# Changing a minibinder against a RelE/ParE family toxin

The target is a type II toxin-antitoxin system RelE/ParE family toxin from Flavobacterium.

Target sequence: MQIIWSKNAQITFDAIVVYLENNFGNTVAKKFIAKANSNIQVIAKFPNLYKAISLKQSVRKATISKVCSFYYEVNEDTIVVLYFWDNRQEPIDF

Starting binder sequence: MLSRVVGKVERIVLAAADAGKSRDQVKAIVRKQQKKDLAWVRRTSRRNGHSPEKTQERLRTHRLAFSIIFELIDVLYRGQ

Here is the predicted structure of the unmutated complex.
Amino acid sequence: MQIIWSKNAQITFDAIVVYLENNFGNTVAKKFIAKANSNIQVIAKFPNLYKAISLKQSVRKATISKVCSFYYEVNEDTIVVLYFWDNRQEPIDF
Amino acid sequence: MLSRVVGKVERIVLAAADAGKSRDQVKAIVRKQQKKDLAWVRRTSRRNGHSPEKTQERLRTHRLAFSIIFELIDVLYRGQ
């Protein structure tokens, strides 16, 4: 199936990569990029591999690592990557 | 920090949706949370002596997080 990245997916992915580069270095960021790309290739072949959310069967949550996931929507011919997020709790400093 | 703000508000959205609330009800809850968060950002920036530039950067990050969440709500309720 064809993979489409939404604008929010691009923005959130880039933000995580920048965070990893700045805090843990280039090697960690590269491993994350490779793992994310591998997961996206897997869902292109197996769109229903990850569980759907209870609210909507076409929306699924993929886990890249213990701390990072993304949502995607499965359509007839395409998969739309919606956004990425980091599950770890940071110190809240607003 | 963007992804962590999104994650916190996303949990609010999923809990409300799981409780059977409508799209409009979920959006209203999120709008109320956004007003609280933006007010908190402005207040803490003032308290900590942040430059206007740093304060606007923090506000922009929070506004972007809520924009992503509003889009998620629309995706979740598509077809209603």

Every structure and every effect on binding described here comes from computation, not experiment.

## Step 1: serine 3 to threonine

Does changing serine 3 to threonine make a better predicted binder?

Result: Yes, and this variant becomes the parent sequence, the baseline for the next change. In the binder's first helix, Thr3 keeps serine's contacts with the target's Ile16 and Trp85 and also reaches Thr12. Its extra methyl group probably improves the fit, although the binder's Trp40 loses contact with the target's Phe94.

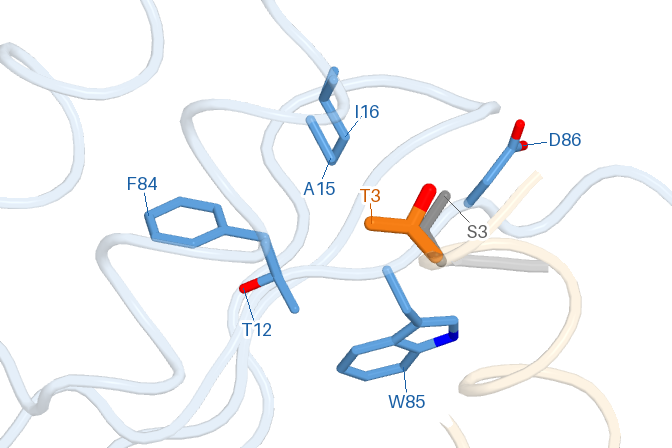
Serine 3 (gray) to threonine (orange), with target residues in blue, including Thr12, Ile16 and Trp85. Each close-up shows one of several predicted models, with close polar atoms joined by dashes; a bond that most other predictions lack is treated as absent in the text.

## Step 2: leucine 14 to methionine

Could you say whether leucine 14 to methionine is favourable for predicted binding?

Result: Yes, favourable, and it is kept. In the first helix, Leu14 only grazes the target's Ile53 and Tyr71, whereas the longer, flexible methionine settles against both. Among other shifts, the binder's Thr3 gains a backbone hydrogen bond with the target's Asp86.

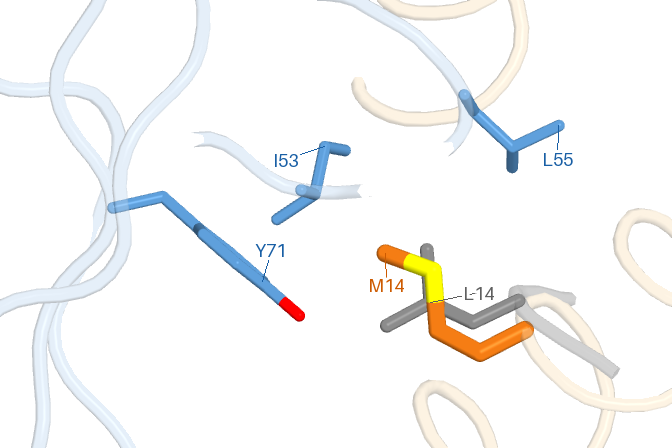
Leucine 14 to methionine, beside the target's Ile53, Leu55 and Tyr71.

## Step 3: methionine 14 to tyrosine

Is modelled binding weaker or stronger after changing methionine 14 to tyrosine?

Result: Far weaker, so Met14 stays. No reliable bound arrangement emerges, leaving no new contacts to inspect. A rigid ring may not fit where methionine bends against the target's Ile53 and Tyr71.

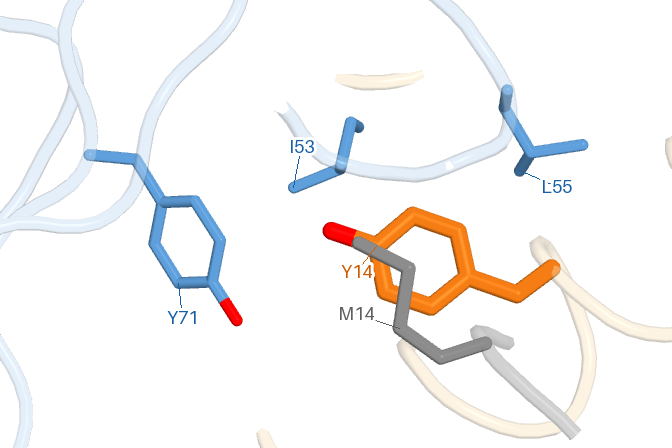
Methionine 14 to tyrosine, with the target's Ile53, Leu55 and Tyr71.

## Step 4: alanine 17 to valine

How does alanine 17 to valine compare with the parent sequence in predicted affinity?

Result: It outperforms the parent and is carried forward. Both side chains touch the target's Leu55 from the first helix, but valine offers more nonpolar surface, which plausibly helps. The binder's Gln80 also gains contact with Leu55, including a hydrogen bond to its backbone, and the binder's Val5 meets the target's Ile92.

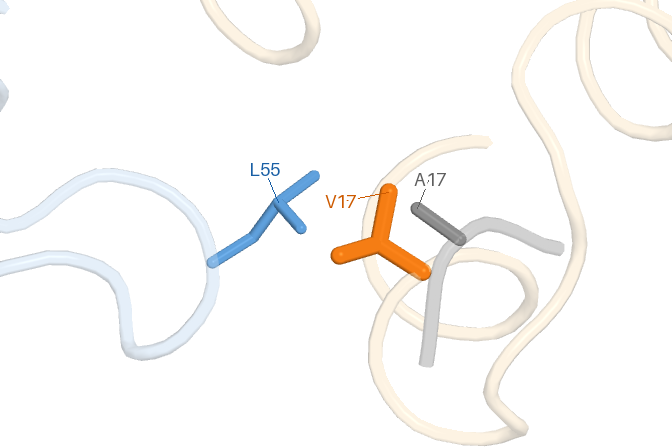
Alanine 17 to valine, beside the target's Leu55.

## Step 5: arginine 4 to glutamine

Is arginine 4 to glutamine expected to make a better binder?

Result: No, it is about the same, and Arg4 stays. This first-helix arginine forms a salt bridge with the target's Glu90 and lies against Asp86, Arg88 and Ile92. Glutamine retains only the Asp86 contact, suggesting that the salt bridge adds little overall.

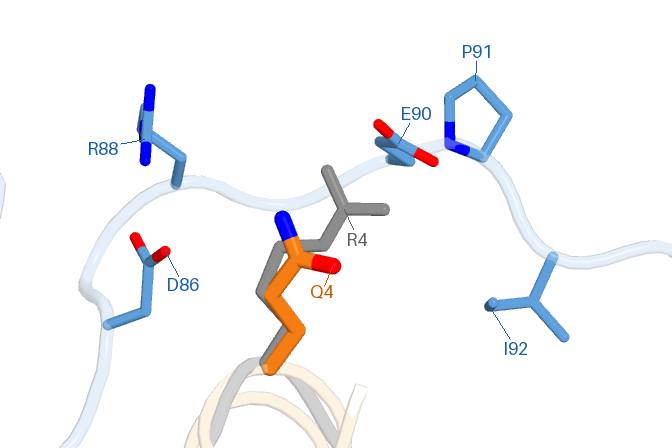
Arginine 4 to glutamine, near the target's Asp86, Arg88, Glu90 and Ile92.

## Step 6: isoleucine 68 to valine

Would you call isoleucine 68 to valine favourable for computed binding?

Result: No, unfavourable, so Ile68 remains. Either residue rests against the target's Asn8 and Tyr83 from the third helix. The partners are unchanged, but valine is one carbon smaller and may fill the space less snugly.

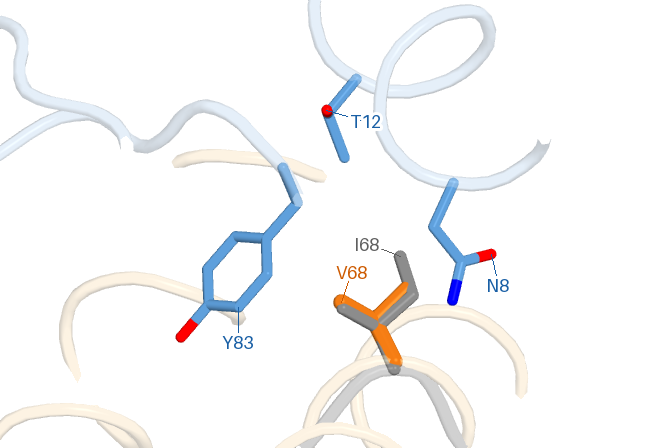
Isoleucine 68 to valine, with the target's Asn8, Thr12 and Tyr83.

## Step 7: alanine 28 to lysine

Weaker or stronger in prediction: the binder with alanine 28 changed to lysine?

Result: Neither, and the parent sequence stands. This second-helix position makes no lasting target contact with either side chain, which probably explains why the added charge matters little.

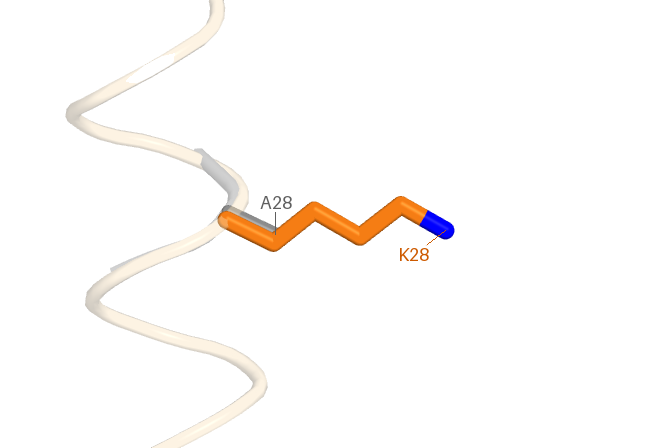
Alanine 28 to lysine, with no target residue close enough to draw.

## Step 8: isoleucine 68 to glutamine

Does isoleucine 68 to glutamine improve predicted binding?

Result: No, it makes it far worse, and the change is dropped. The binder can no longer be placed on the target with confidence. A polar amide is presumably a poor substitute for isoleucine's hydrocarbon against the target's Asn8 and Tyr83.

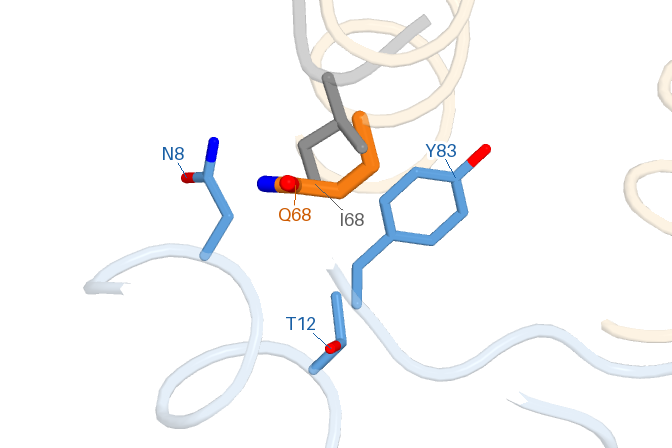
Isoleucine 68 to glutamine, near the target's Asn8, Thr12 and Tyr83.

## Step 9: valine 17 to aspartate

Is valine 17 to aspartate a favourable change for modelled binding?

Result: No, strongly unfavourable, so Val17 stays. Aspartate still touches the target's Leu55, but holding a charge against that nonpolar side chain is likely costly. The binder's Arg4 and Val5 also lose the target's Ile92, and its Val6 loses the target's Trp85.

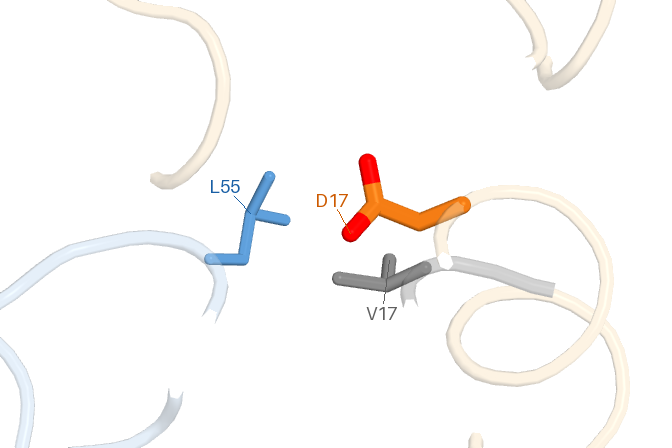
Valine 17 to aspartate, beside the target's Leu55.

## Step 10: isoleucine 68 to tyrosine

How does the predicted affinity with isoleucine 68 changed to tyrosine compare with the parent's?

Result: It falls far short, and Ile68 is retained. No dependable complex is obtained, perhaps because the ring crowds the target's Asn8 and Tyr83. Taken with valine and glutamine, this suggests a need for both isoleucine's size and its nonpolar character.

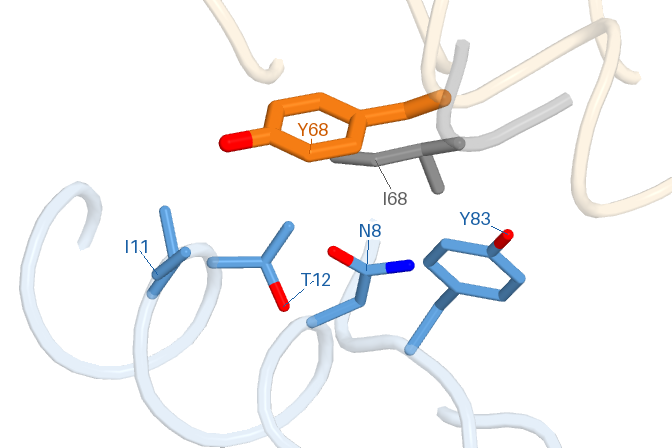
Isoleucine 68 to tyrosine, with the target's Asn8, Ile11, Thr12 and Tyr83.

## Step 11: leucine 72 to phenylalanine

Is computed binding weaker or stronger with leucine 72 changed to phenylalanine?

Result: Stronger, and the change joins the parent sequence. From the third helix, Phe72 keeps leucine's contacts with the target's Tyr71 and Tyr83 and adds Leu82. A broad ring seems to suit this aromatic, nonpolar strand surface, even though the binder's Met14 loses its contact with Tyr71.

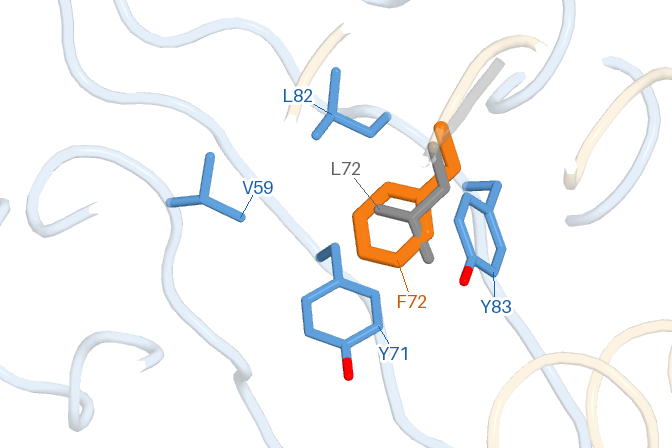
Leucine 72 to phenylalanine, among the target's Val59, Tyr71, Leu82 and Tyr83.

## Step 12: arginine 78 to asparagine

Does arginine 78 to asparagine make a better binder in the predictions?

Result: No, there is little difference, so Arg78 stays. This loop position loses its salt bridge with the target's Glu73 but keeps its backbone hydrogen bond to Lys56. Removing a positive charge near that lysine may offset the loss.

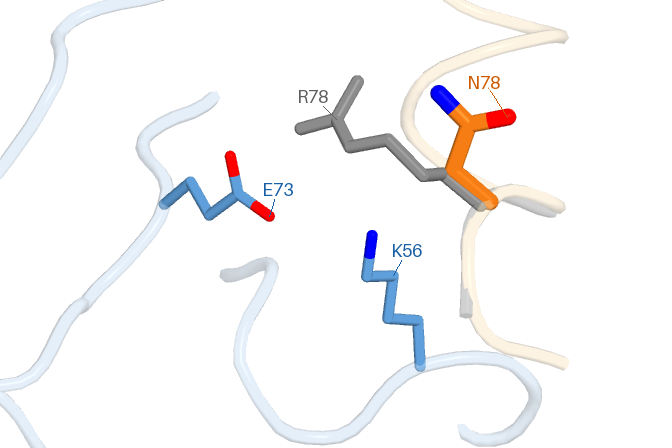
Arginine 78 to asparagine, near the target's Lys56 and Glu73.

## Step 13: valine 5 to isoleucine

Could you say whether valine 5 to isoleucine favours predicted binding?

Result: It is neutral and is not kept. In the first helix, Val5 touches the target's Ile92, while isoleucine finds no consistent partner. That contact therefore seems dispensable.

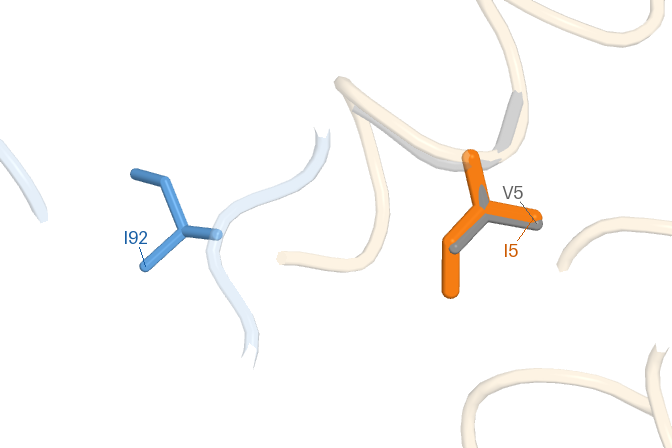
Valine 5 to isoleucine, with the target's Ile92.

## Step 14: tryptophan 40 to histidine

How does tryptophan 40 to histidine compare with the parent sequence in expected affinity?

Result: It matches the parent closely, and Trp40 remains. From the second helix, tryptophan only brushes the target's Ile92 and Asp93, and histidine only Asp93, so there is probably little to lose. The salt bridge from the binder's Arg4 to the target's Glu90 disappears, again without evident cost.

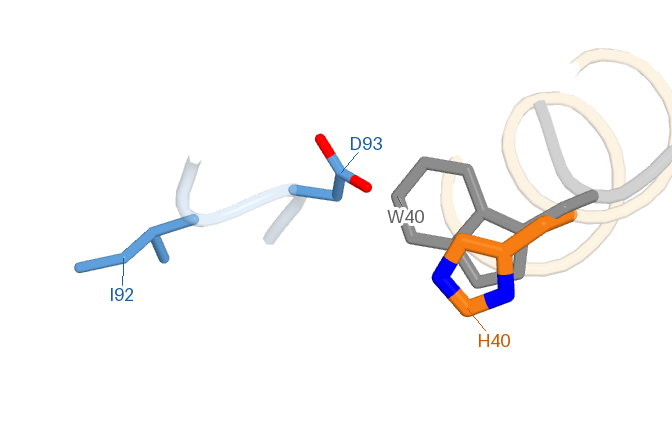
Tryptophan 40 to histidine, near the target's Ile92 and Asp93.

## Step 15: valine 9 to isoleucine

Does modelled binding grow weaker or stronger with valine 9 changed to isoleucine?

Result: Neither, so Val9 stays. Both residues lack a persistent target contact at this first-helix position, and the extra carbon apparently adds nothing to the interface.

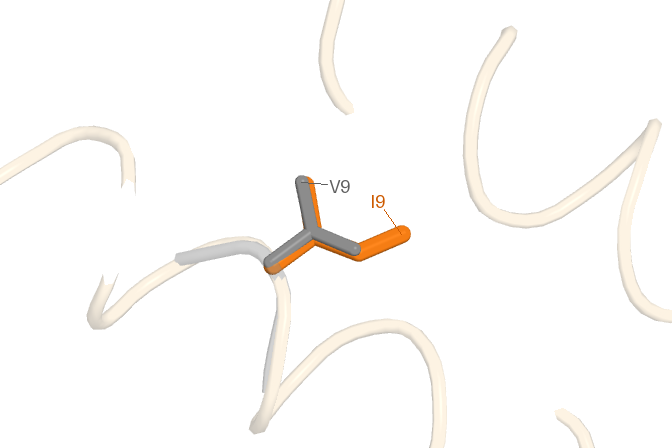
Valine 9 to isoleucine, with no target residue near enough to show.

## Step 16: arginine 58 to valine and isoleucine 69 to glutamine

Do arginine 58 to valine and isoleucine 69 to glutamine together make a better predicted binder?

Result: Yes, and both third-helix changes are kept. Arg58 scarcely reaches the target's Asp93, whereas Val58 sits against its Phe94. Ile69 only skims the target's Tyr83, whereas Gln69 hydrogen-bonds to it. The binder's Met1 and Val41 also close in on Phe94. Nonpolar cover for that ring and the new hydrogen bond could each help, but neither change is tested alone.

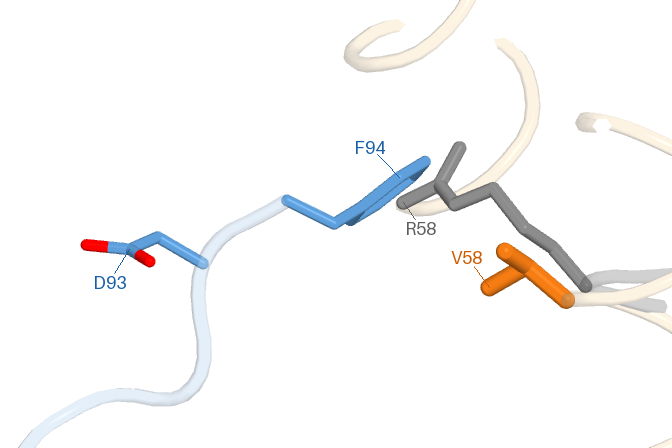
Arginine 58 to valine, beside the target's Asp93 and Phe94.

## What this target wants from a binder

The best design of the series carries Thr3, Met14, Val17, Val58, Gln69 and Phe72. It is predicted to bind far better than the start, with a confidently modelled interface.

Final binder sequence: MLTRVVGKVERIVMAAVDAGKSRDQVKAIVRKQQKKDLAWVRRTSRRNGHSPEKTQEVLRTHRLAFSIQFEFIDVLYRGQ

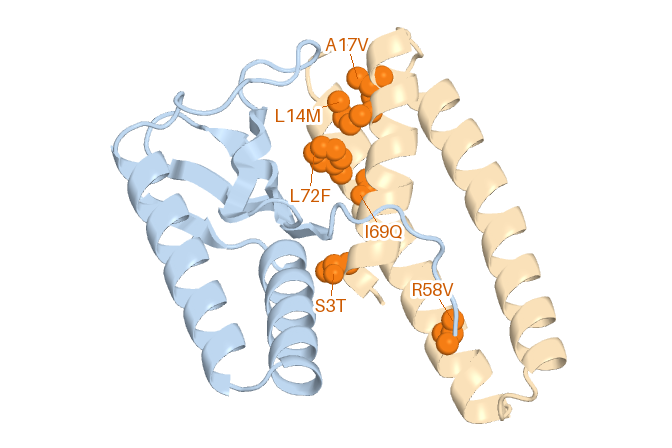
The final complex, with the target pale blue, the binder pale orange and side chains that differ from the start as orange spheres.

The predictions favour closely fitted, mostly nonpolar packing. On the binder's first helix, that means threonine at 3 against the target's Thr12, Ile16 and Trp85, flexible methionine at 14 against its Ile53, and valine at 17 against its Leu55. On the third helix, they favour isoleucine at 68 against the target's Asn8 and Tyr83, and phenylalanine at 72 across its Tyr71, Leu82 and Tyr83. Valine at 58 and glutamine at 69 are favoured as a pair, covering the target's Phe94 and hydrogen-bonding to its Tyr83.

The changes tried at binder positions 4, 5, 9, 28, 40 and 78 make little predicted difference, even when a salt bridge is lost. The predictions argue against tyrosine at 14, a negative charge at 17, and a smaller, polar or bulky aromatic replacement at 68.